Side-chain swaps in a nanobody against a carrier domain-containing protein

The target is a carrier domain-containing protein from Desulfovibrionaceae.

Target sequence: MDSLEIMDGVRGIVADIFECDPGTLSAETRLMTDLPCESIDLLEIGARLGQTFRVPVDDEAAFLRSLRYHVSCGGDPEAVIRREYPHLPPERVKALALSLADPDAAPQLCLGDIAAYIRAALPSA

Starting nanobody, numbered sequentially along the chain: EVQLVESGGGLVQPGGSLRLSCAASGFNFRYSIMYWVRQAPGKGLEWVATIALFGSITDYVDSVKGRFTISRDNAKKSLYLQMNSLRAEDTAVYYCARLLTARRRRRLGLPGLGYRGQGTLVTVSS

This is the structural model for those sequences.
């Protein structure tokens, strides 16, 4: 399964849950700020991802749930993010580290982060 | 408005075959995980089969594995269940179903199963 198929599935699941046009969603769409996403919606997304891709979905990793906590516990933010979220590409890790330098930064989770998790969880990745 | 219309049920002898169809409208069928569920007389709903968005990822209750095949045609917005080697215990009303999203549950104020149609009766009898 290639990266385009993974993103199409992620986009489709999210669009169905939020009742929006999948064409308005991209890898850069932020779930917690661009969509009216609540904790119950993340649980539903996780369940549907697991069924669709047949992968175990760890909510902490897939949805970056402890990202701020890990960065706040000290050390080099980029190194911490790379350690805790090894599924994320290097450019994304750098962007997250830079964004979280602001202690009031908005939630960072985007669809691309979920797709990266699914890509890493698939057996042939 | 979401609509699911099942068809293809009937009376069949043990060992026979039927193909059920479900016509879907009013939602993004291509991006929905679809299910077949059944209800035997006097019993609760039983999950039968699941098909993911990509069509090749399917799952079945153990009692029907190797006998039933779920499939979908996203262009026709249709879901299918091919039932072979039918047994008396397969007698039920069969429904195609879609999970009710958390947002729809909150809007409708209802807990429980996803959306389903009126069903199609399958009777397996000598």

All structures here are computed, and each outcome comes from comparing predicted interfaces rather than from measurement.

Problem 1. Does the S32K variant show enhanced predicted affinity over the starting design?

Solution. No, diminished. The binder's S32, in CDR1, only grazes the target's D16, and with lysine the binder cannot be placed reliably. A positive charge might seem to suit an aspartate, but the longer side chain may lack room. S32 stays.

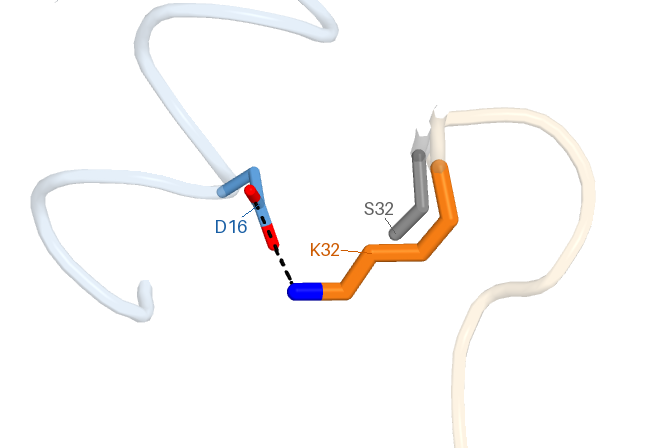
S32K beside target D16, with the old side chain gray, the new one orange and target residues blue. These views use one predicted model apiece and draw its polar contacts as dashes; a bond that most other predictions lack is treated as absent in the text.

Problem 2. What does Y31H do to predicted binding?

Solution. It weakens binding. Y31, in CDR1, hydrogen-bonds to the target's D8 and rests against its G12 and P22. Histidine leaves the binding arrangement uncertain. Being smaller and more polar, it probably covers this nonpolar patch less well, and it is not kept.

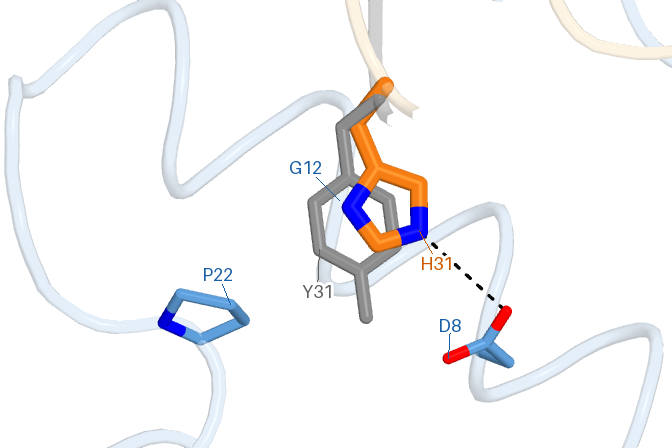
Y31H with target D8, G12 and P22.

Problem 3. Assess whether T101S damages predicted binding to the target.

Solution. It doesn't; binding improves greatly. In CDR3, T101 brushes the target's D16, I17, E44 and R48, whereas serine settles against I17. The binder's L99 also gains contact with target R48, while its R103 loses contact with target I17. Shedding threonine's methyl group may let the loop fit a tight spot. T101S enters the running best.

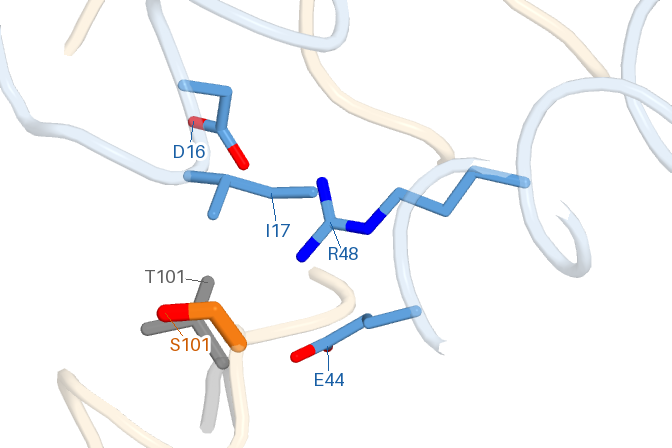
T101S with target D16, I17, E44 and R48.

Problem 4. After R103G, is the binder predicted to attach better than before?

Solution. No, it attaches far less well. R103, in CDR3, lies against the target's F18, hydrogen-bonds to its P36 backbone and forms a salt bridge with its D41. With glycine, no dependable complex emerges, plausibly because the side chain making those links is gone. R103 stays.

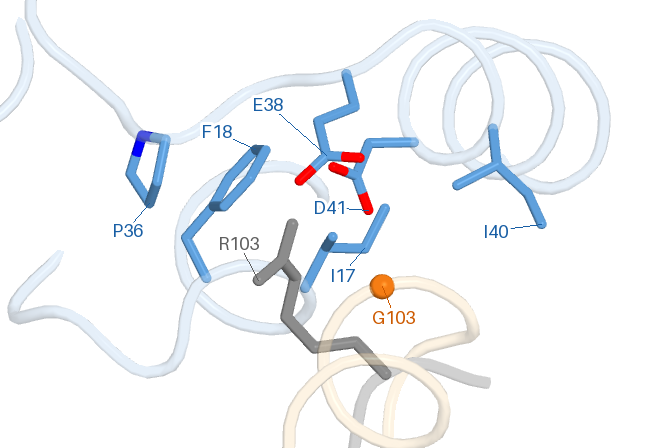
R103G with target residues including F18, P36 and D41.

Problem 5. With I33L, does the modelled binder become less sticky toward the target?

Solution. Yes, less sticky. I33, in CDR1, touches the target's R48 and Q51, but leucine keeps only R48. These side chains are equal in size and similarly nonpolar, so the position of the branch appears to matter. The swap is dropped.

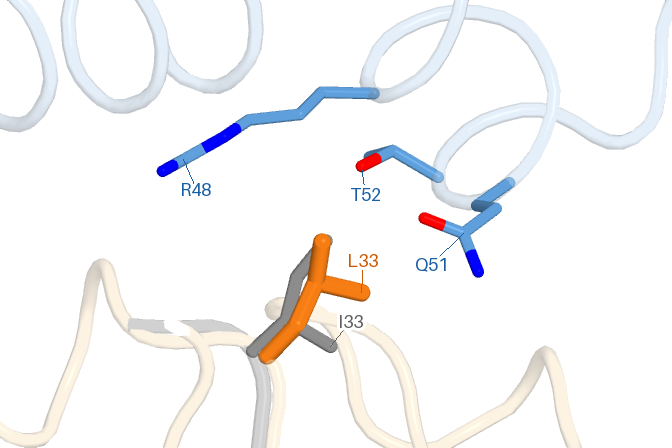
I33L with target R48, Q51 and T52.

Problem 6. Does the R103Y variant show enhanced predicted affinity over the running best?

Solution. No, comparable. Tyrosine gives up the salt bridge to target D41 and the hydrogen bond to target P36, and lies across the target's I17, F18, E19 and P36. Elsewhere, binder S32 gains a hydrogen bond to target D16, and binder S101 to the target's I17 backbone, while some packing is lost, including binder L99 against target R48. Gains and losses seem to cancel, and arginine remains.

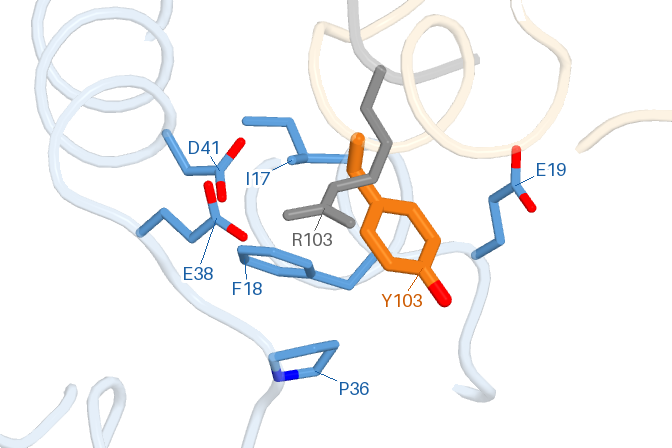
R103Y with target I17, F18, E19, P36, E38 and D41.

Problem 7. What does R104A do to predicted binding?

Solution. It strengthens binding. R104, in CDR3, forms salt bridges with the target's D16 and E19, while alanine hardly reaches E19. Binder I57 gains contact with target F53, and binder L53 loosens from target T52. These contacts do not explain the gain, though an arginine may be dispensable in so positive a loop. R104A joins T101S in the running best.

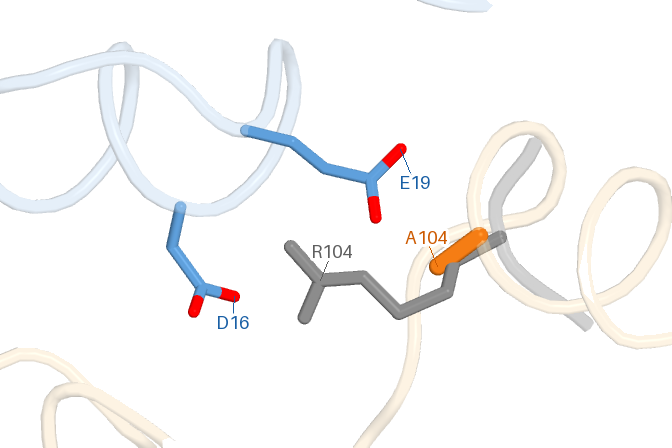
R104A with target D16 and E19.

Problem 8. Assess whether Y31I damages predicted binding.

Solution. It doesn't; binding is stable. Isoleucine loses the hydrogen bond to target D8, but still covers the target's G12 and P22 and adds its A15 and D16. Taken with Y31H, this suggests that nonpolar coverage matters more here than an aromatic ring. The running best keeps Y31.

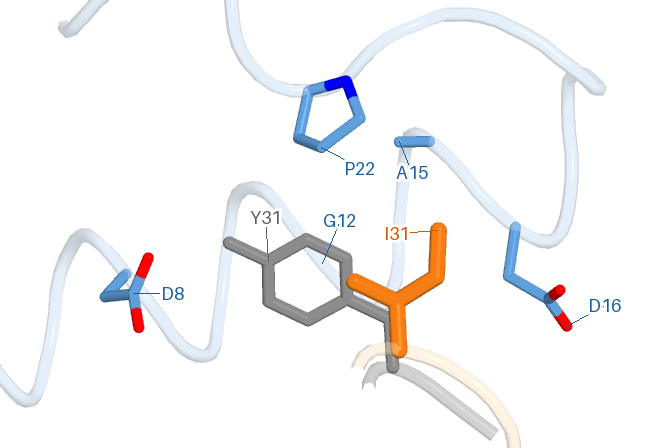
Y31I with target D8, G12, A15, D16 and P22.

Problem 9. After L53Q, is the binder expected to attach better than before?

Solution. No, it attaches less well. L53, in CDR2, lightly touches the target's G9, I13 and T52. Glutamine hydrogen-bonds to the G9 backbone and leans on T52, but this may not repay the cost of taking its amide out of water. Leucine stays.

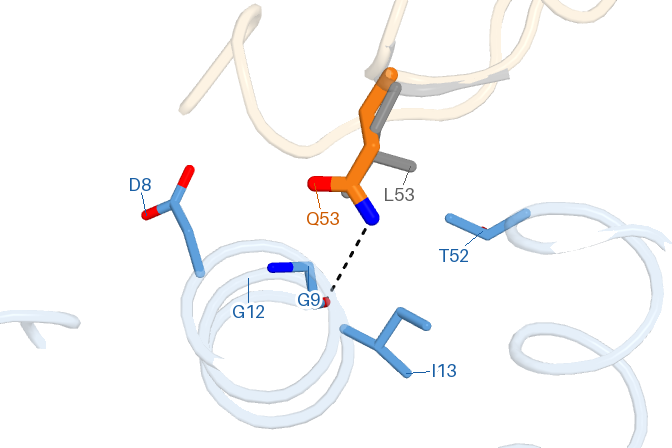
L53Q with target residues including G9, I13 and T52.

Problem 10. With S101Y, does the modelled binder become less sticky toward the target?

Solution. Yes, far less sticky. Serine nestles against target I17, whereas the tyrosine variant has no trustworthy placement. Since serine also outperforms threonine, the likely reason is a space too small for a ring. S101 stays.

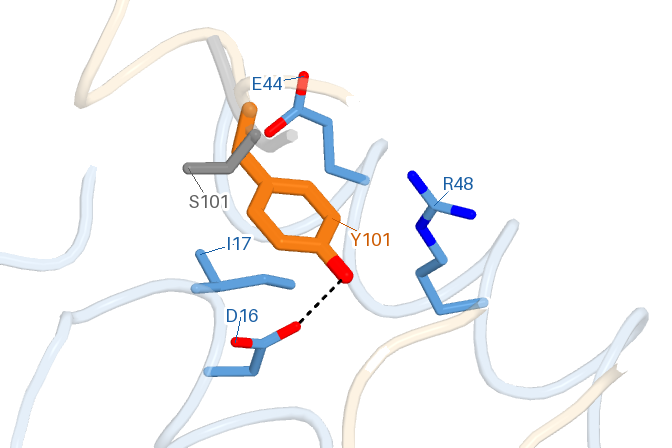
S101Y with target D16, I17, E44 and R48.

Problem 11. Does the S32F variant show enhanced predicted affinity over the running best?

Solution. No, greatly diminished. Serine makes only glancing contact with target D16, yet with phenylalanine the modelled complex becomes unreliable. Both a charged and an aromatic replacement fare worse, which points to size as the trouble. S32 is retained.

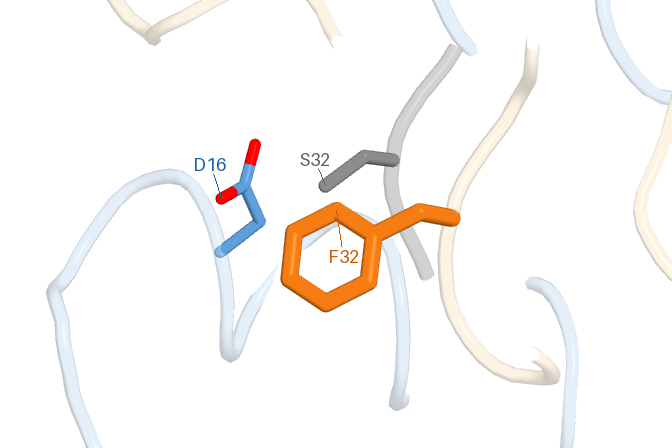
S32F with target D16.

Problem 12. What does A102L do to predicted binding?

Solution. Nothing notable; binding holds steady. This CDR3 position hydrogen-bonds through its backbone to target E44 with either side chain, which may explain the tolerance. Leucine adds contact with target I40 to no clear benefit, so A102 remains.

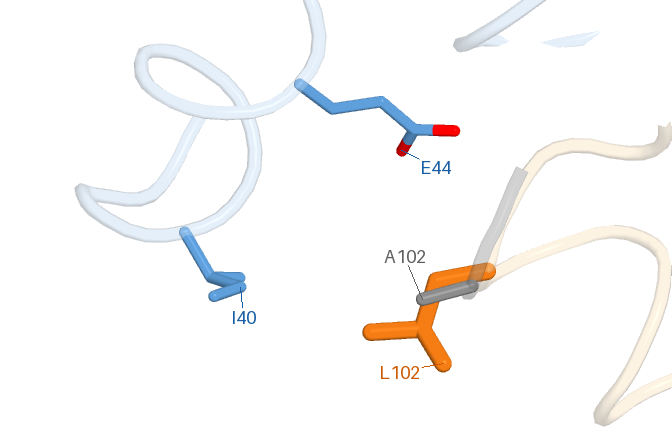
A102L with target I40 and E44.

Problem 13. Assess whether L113F damages predicted binding.

Solution. It doesn't; binding is stable. Neither residue at this CDR3 position makes lasting contact with the target, so little effect is unsurprising, although binder L53 regains contact with target T52. The swap is not carried forward.

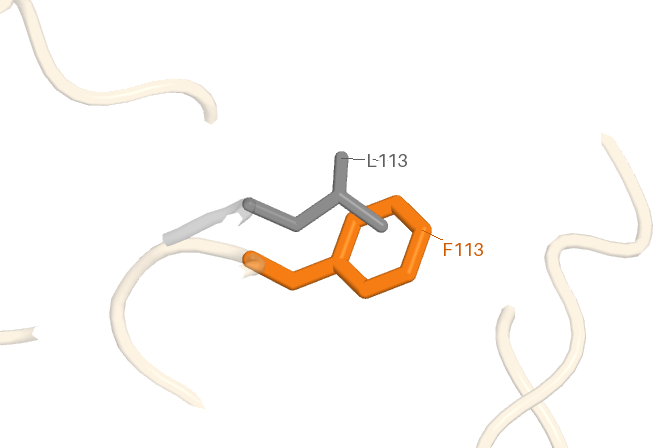
L113F, with no target residue near enough to be drawn.

Problem 14. After D59Y, is the binder predicted to attach better than before?

Solution. Yes, it attaches better. D59, in CDR2, scarcely meets the target's R54 despite their opposite charges. Tyrosine rests against target Q51 and hydrogen-bonds to its backbone. Its greater reach probably turns a marginal position into a useful one. D59Y joins the running best.

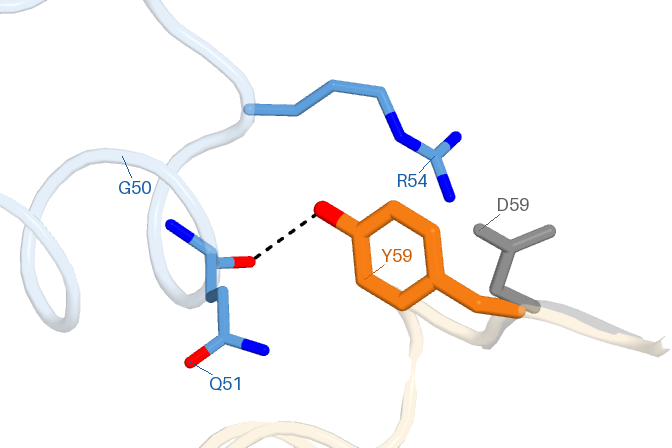
D59Y with target G50, Q51 and R54.

Problem 15. With I57G, does the modelled binder become less sticky toward the target?

Solution. No, it becomes stickier. I57, in CDR2, presses against target R54, while glycine just skims the target's Q51 and R54. Nearby, binder A52 gains contact with target Q51 as binder I33 loses it, and binder L53 shifts from target G12 to I13. Less bulk or a more flexible backbone may let CDR2 seat itself better. I57G is carried forward.

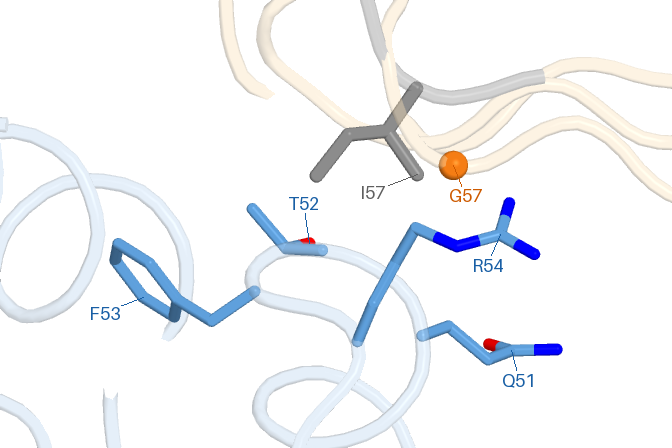
I57G with target Q51, T52, F53 and R54.

Problem 16. Does the R103F variant show enhanced predicted affinity over the running best?

Solution. No, greatly diminished. Arginine engages the target's F18, P36 and D41, while phenylalanine yields no credible complex. The tolerated tyrosine differs from it only by a hydroxyl, so this partly acidic site may need a polar tip, though tyrosine's own contacts do not show why. R103 stays.

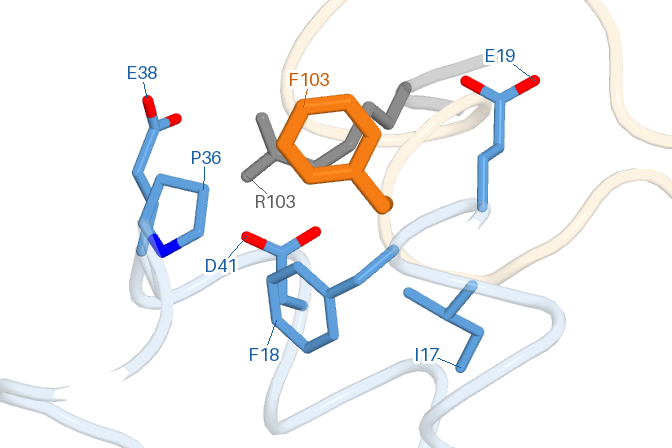
R103F laid onto the earlier design's pose, with target I17, F18, E19, P36, E38 and D41.

The overall best design carries T101S, R104A, D59Y and I57G, and is predicted to bind far better than the start.

Final sequence: EVQLVESGGGLVQPGGSLRLSCAASGFNFRYSIMYWVRQAPGKGLEWVATIALFGSGTYYVDSVKGRFTISRDNAKKSLYLQMNSLRAEDTAVYYCARLLSARARRRLGLPGLGYRGQGTLVTVSS

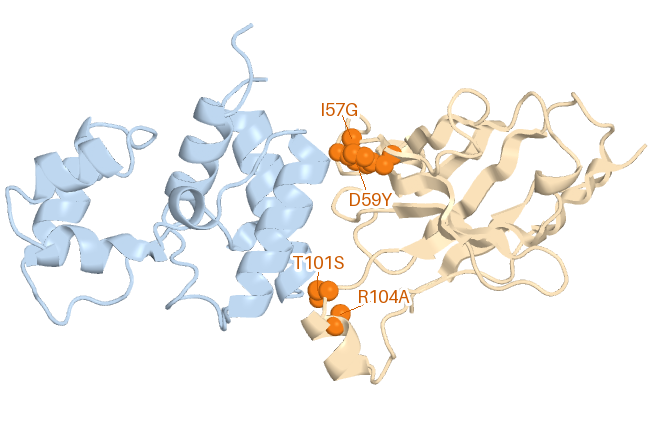
The whole final complex, with the target pale blue, the binder pale orange and side chains that differ from the start as orange spheres.

The predictions favor a binder that meets this target's acidic residues with well-placed arginines: R30 with target D8, R98 with target D16, R103 with target D41 and R107 with target E19. Of these, only position 103 is varied, and it appears to need a large side chain with a polar end. More charge is not always better, since alanine beats arginine at binder position 104.

Nonpolar coverage is favored too. Tyrosine or isoleucine at binder position 31 suits the target's G12 and P22, isoleucine at 33 suits its R48, and leucine at 53 suits its I13 and T52. The binder's F54, never swapped, lies against the target's M1, G9, T52 and F53, and tyrosine at binder position 59 supplies both packing and a hydrogen bond at target Q51.

Around these contacts, the predictions favor small binder residues: serine at 32 and 101, and glycine at 57. They argue against bulk at 32 or 101, histidine at 31, leucine at 33, glutamine at 53, and glycine or phenylalanine at 103.